Q: The target is a cupin domain-containing protein from Gaiella sp.

Target sequence: MDVVDLITLEGRGPAWGAASEELNATLLVWREGEGQPDHVNEERDVALVALEGSGLLVVDGDEHALAAGTLAIVPRGANRSVVAGPDGLRCLTVHRRRGGLGLGDFRGARAGEQGGRG

Starting binder: SRKELLEKIIELLEKFAEKNPEYAGFAQWLIKEFKEALELEEEEEEEGDEEAEEELEEMLEIIGEKMEDVYENTGGDDEELKRLLADIIIRLFQ

Every structure and binding outcome here comes from prediction, not measurement. How does the binder replacement K66Q fare?

A: It is predicted to bind worse than the starting design, which remains our reference. Binder K66, in helix 3, lies against target G17, A18 and N24 and hydrogen-bonds to N24, T26 and the A25 backbone. The shorter, neutral glutamine may serve this polar site less well, but the mutant cannot be placed reliably.

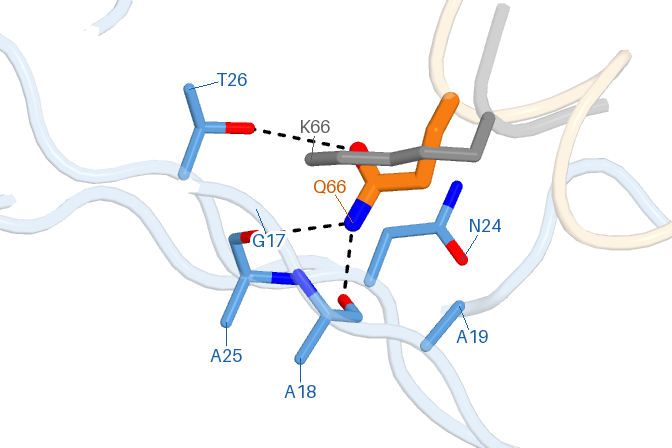
K66Q beside target G17, A18, N24, A25 and T26, with the old side chain gray, the new one orange and target residues blue. Here and below, any dashes link polar atoms that lie close in one sampled model; the text follows the consensus of the predictions, so the two can differ.

Q: What about leucine there, K66L?

A: The calculation strongly disfavors it. No dependable binding geometry emerges, but a leucine side chain cannot make lysine's hydrogen bonds, which plausibly explains the loss.

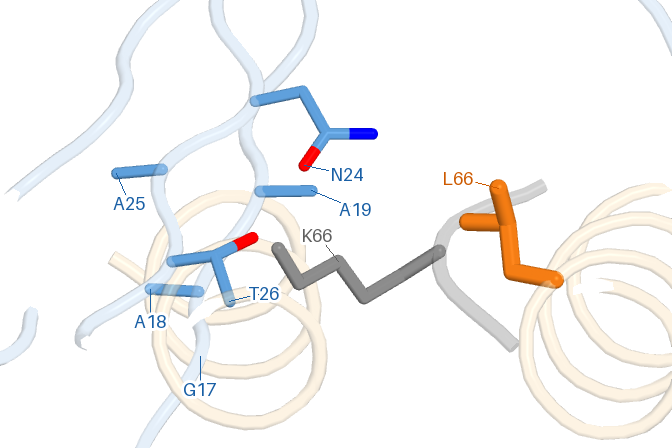
K66L laid onto the reference pose, near target N24, A25 and T26.

Q: And W29M, in the binder's helix 2?

A: This mutant underperforms in silico. The tryptophan rests on target G17 and A18 and hydrogen-bonds to D2 and the G17 backbone. Methionine lacks both the broad ring and its NH donor, a likely cost, though its own contacts are uncertain.

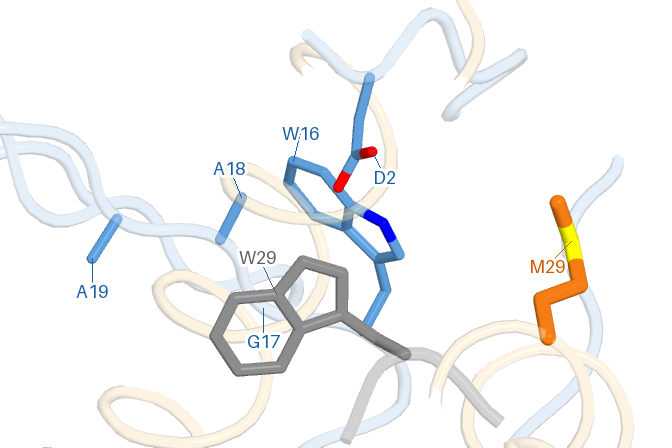
W29M laid onto the reference pose, near target D2, G17 and A18.

Q: What does F26Y do in the same helix?

A: Predicted binding is worse. Binder F26 sits against target W16 and G17, with a backbone hydrogen bond to the A15 backbone. Tyrosine's extra hydroxyl may be hard to accommodate, but the mutant's placement is too uncertain to tell.

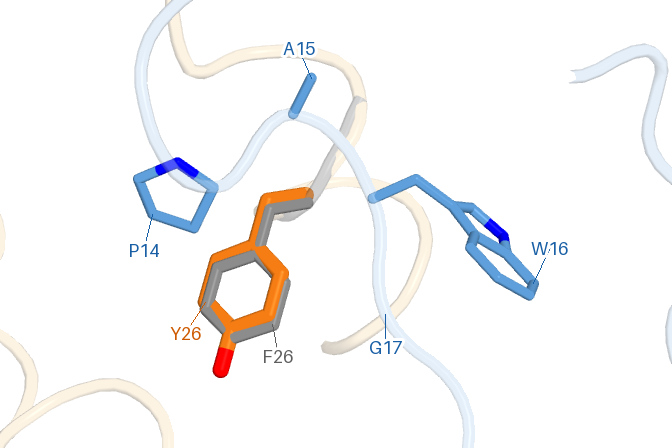
F26Y laid onto the reference pose, near target A15, W16 and G17.

Q: How about E68I, in helix 3?

A: It outperforms the reference in silico and is carried forward. The glutamate forms a salt bridge with target R98, touches L101, G102 and F106, and hydrogen-bonds to the G102 and L103 backbones. Isoleucine simply leans on R98 and L101. Meanwhile, binder D69 trades a hydrogen bond to target H95 for a salt bridge with R98, and binder E65 loses its bond to the target G99 backbone. A nonpolar side chain may suit L101 while a neighbor takes over the charge pairing.

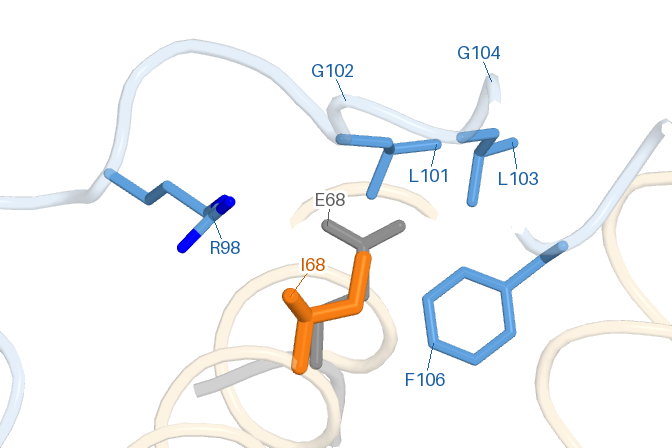
E68I with target R98, L101, G102, L103 and F106.

Q: With I68 in place, what happens with F26V?

A: It is disfavored by the calculation. Valine keeps the backbone bond to target A15 but loses the ring's contacts with P14, W16 and G17. Together with the tyrosine result, this suggests a preference for a large, wholly nonpolar side chain.

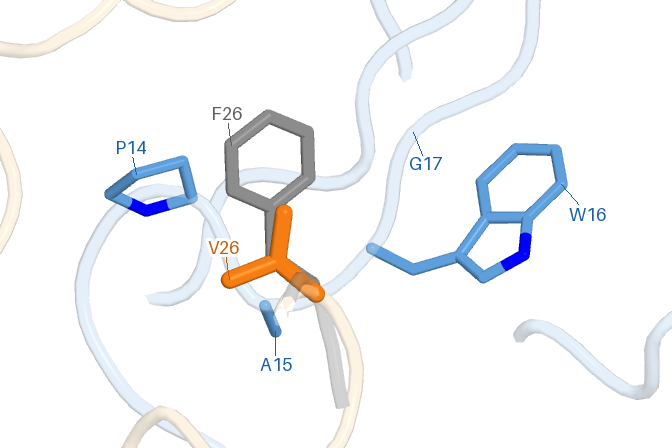
F26V with target P14, A15, W16 and G17.

Q: And Y23P, in the binder loop before helix 2?

A: That mutant is predicted to bind far worse. Tyrosine lies against target R12 and P14, whereas proline only grazes R12. Packing also disappears between binder E22 and target R12, binder F26 and target W16, and binder I62 and target S20. Proline's constrained backbone may unsettle more than its own site.

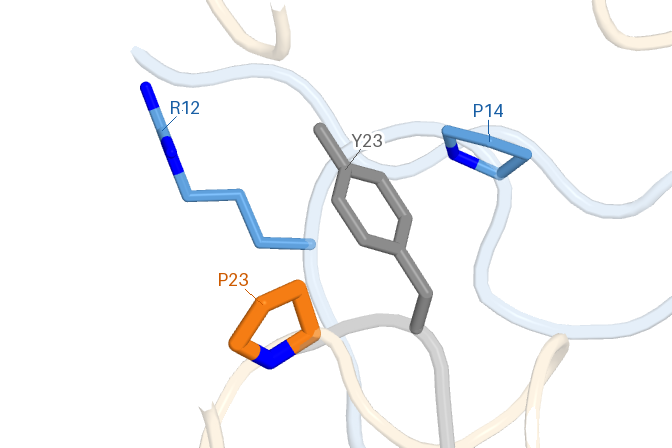
Y23P with target R12 and P14.

Q: How does Y71L compare, in helix 3?

A: It underperforms in silico. The tyrosine meets target F106, but leucine holds no steady contact. The binder also shifts, and its E65 loses contact with target G99 and G100. The aromatic pairing may help position the helix.

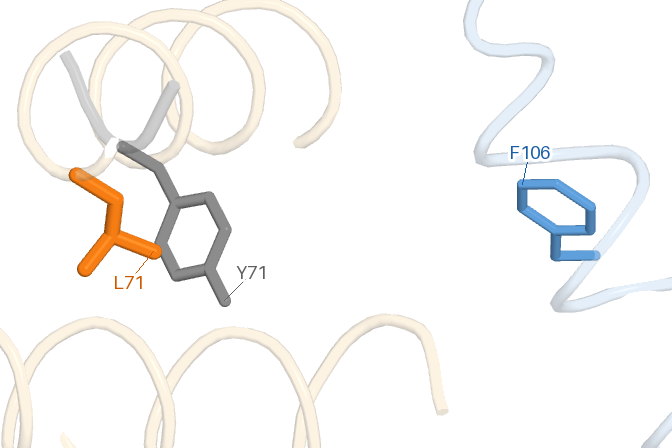
Y71L with target F106.

Q: What about I62R, on that same helix?

A: Predicted binding is much worse. Isoleucine nestles against target A19, S20, E21 and R97, while arginine retains only S20 and R97. Reduced packing and a positive charge beside target R97 could both contribute.

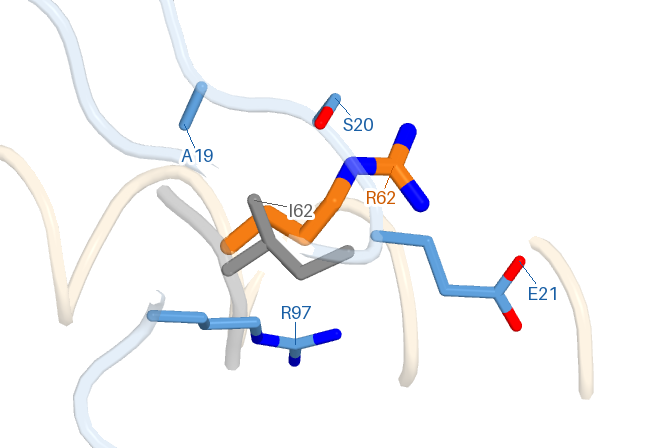
I62R with target A19, S20, E21 and R97.

Q: What comes of Q94N, at the binder's C-terminus?

A: The calculation disfavors it. Glutamine only brushes target R110, and asparagine makes a hydrogen bond to R107, so the contacts do not explain the decline.

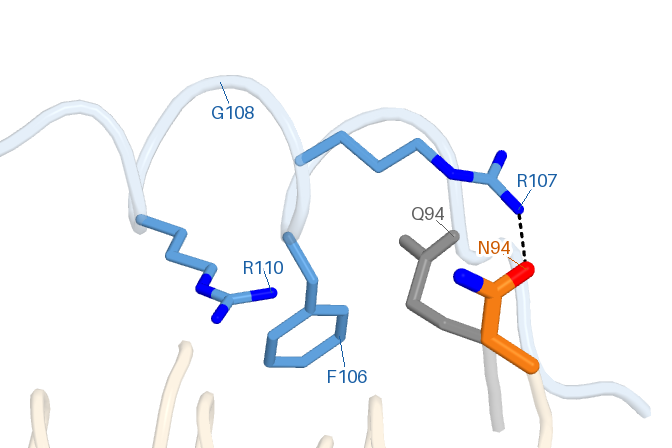
Q94N with target R107 and R110.

Q: And the helix 3 replacement E72Q?

A: It underperforms by a wide margin in silico. In the reference, binder E72 forms a salt bridge with target R98. Glutamine has a similar size but no charge, suggesting that the pairing matters, although the mutant has no trustworthy docked arrangement.

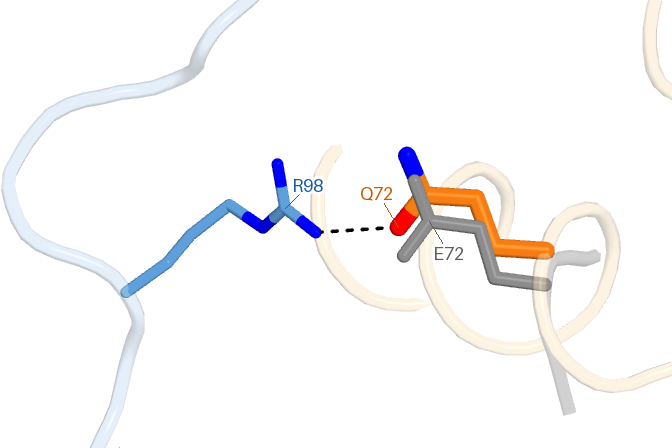
E72Q with target R98.

Q: What does the same exchange do in a binder loop, as E22Q?

A: This mutant is predicted to bind far better and becomes the reference, keeping I68. Both residues contact target R12 and bond to it backbone to backbone, but glutamine gives up glutamate's salt bridges with R12 and R31. Those contacts do not account for the gain. One possibility is that a neutral side chain costs less to withdraw from water.

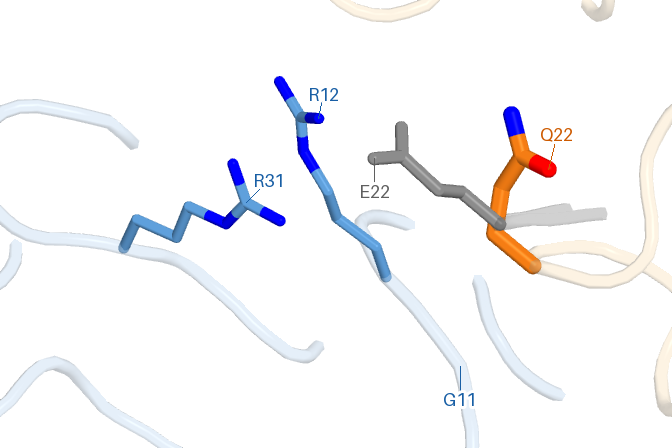
E22Q with target G11, R12 and R31.

Q: How does N73Q fare, at the end of helix 3?

A: It is strongly disfavored by the calculation. Binder N73 hydrogen-bonds through its backbone to target Q36. Glutamine bonds to H95 instead, and binder T74 loses contact with target P14. The longer side chain may pull this segment out of position.

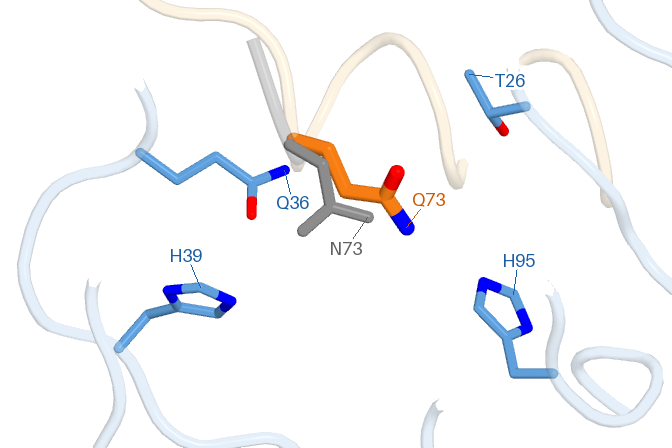
N73Q with target Q36 and H95.

Q: And L84F, in helix 4?

A: The calculation favors it, so it joins E68I and E22Q in the reference. Neither side chain steadily touches the target. Elsewhere, binder I90 gains contact with target F106, while binder Y23 loses contact with target P14. The benefit is presumably indirect, perhaps through how helix 4 settles within the binder.

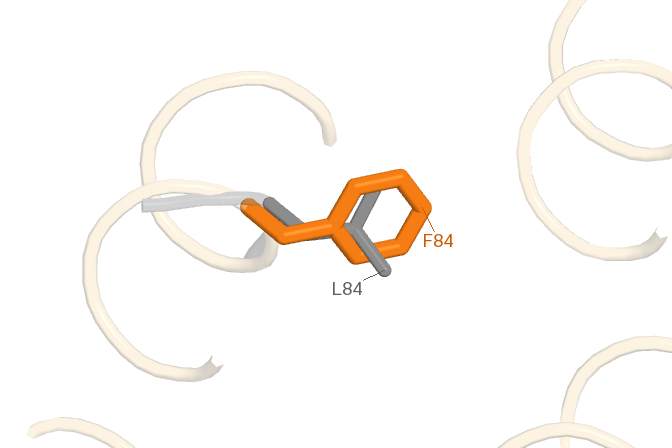
L84F, with no target residue close enough to be drawn.

Q: What about D78R, in the loop before helix 4?

A: Binding is predicted to be far worse. The aspartate only skims target R12, G13 and P14, and the mutant's position is unresolved, so contacts say little. Repulsion from target R12 or an altered binder loop could be responsible.

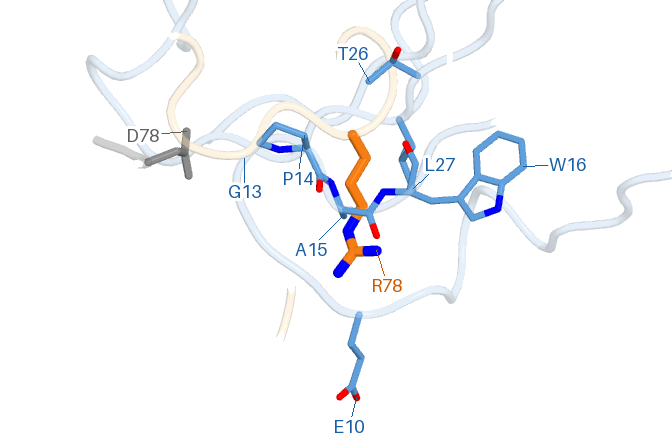
D78R laid onto the reference pose, near target G13 and P14.

Q: How does K66Q behave in the current reference?

A: It greatly underperforms in silico. Glutamine keeps the hydrogen bonds to target T26 and the A25 backbone and adds one to the A18 backbone, but loses the N24 hydrogen bond and the G17 contact. Alongside the earlier replacements here, this suggests that lysine's charge or reach matters beyond hydrogen bonding alone.

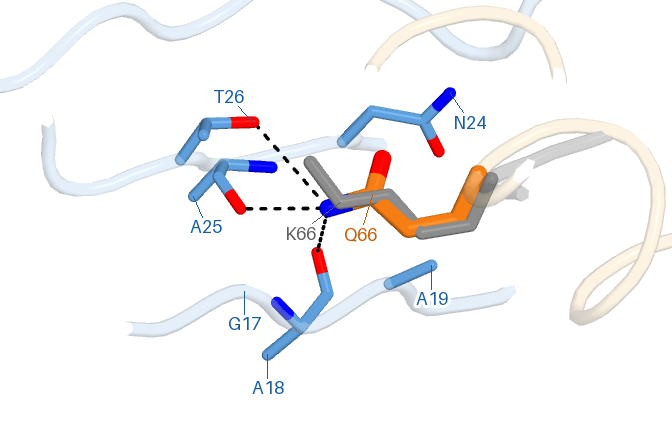
K66Q with target G17, A18, N24, A25 and T26.

Q: Which design comes out best overall?

A: The one carrying E22Q, E68I and L84F. It is predicted to bind far better than the start, with a confidently modelled interface.

Its sequence is: SRKELLEKIIELLEKFAEKNPQYAGFAQWLIKEFKEALELEEEEEEEGDEEAEEELEEMLEIIGEKMIDVYENTGGDDEELKRFLADIIIRLFQ

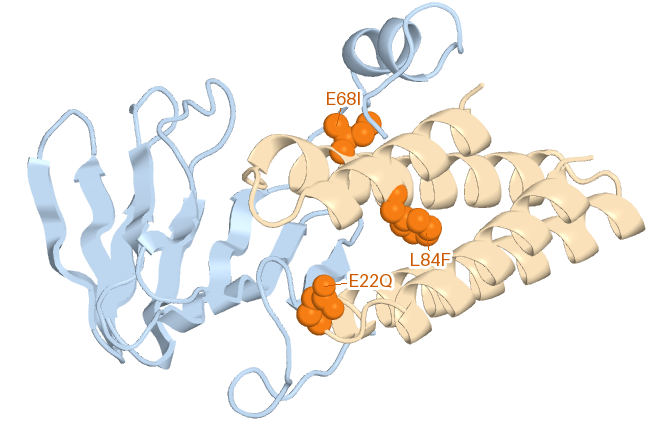
The whole final complex, with the target pale blue, the binder pale orange and the side chains from E22Q, E68I and L84F as orange spheres.

Q: What does this target want from a binder?

A: Along target R12 to A19, the predictions favor backbone hydrogen bonds from binder Q22 and F26, with the rings of F26 and W29 supplying surface contact. In binder helix 3, they favor nonpolar I62 against target A19 to E21, and K66 bonding to target N24, A25 and T26.

Target R97 and R98 are met by acidic binder residues E58, E61, E65, D69 and E72, though only E72 is tested directly. The target's hydrophobic L101, L103 and F106 are covered by binder I68, aromatic Y71 and the nonpolar face of helix 4. The calculation also prefers neutral glutamine over glutamate at binder position 22, and phenylalanine over leucine at 84, away from direct contact.

The predictions argue against replacing binder K66, trading its interface rings for smaller side chains, adding a hydroxyl at 26, neutralizing E72, lengthening N73, shortening Q94, or placing proline at 23 or arginine at 62 or 78.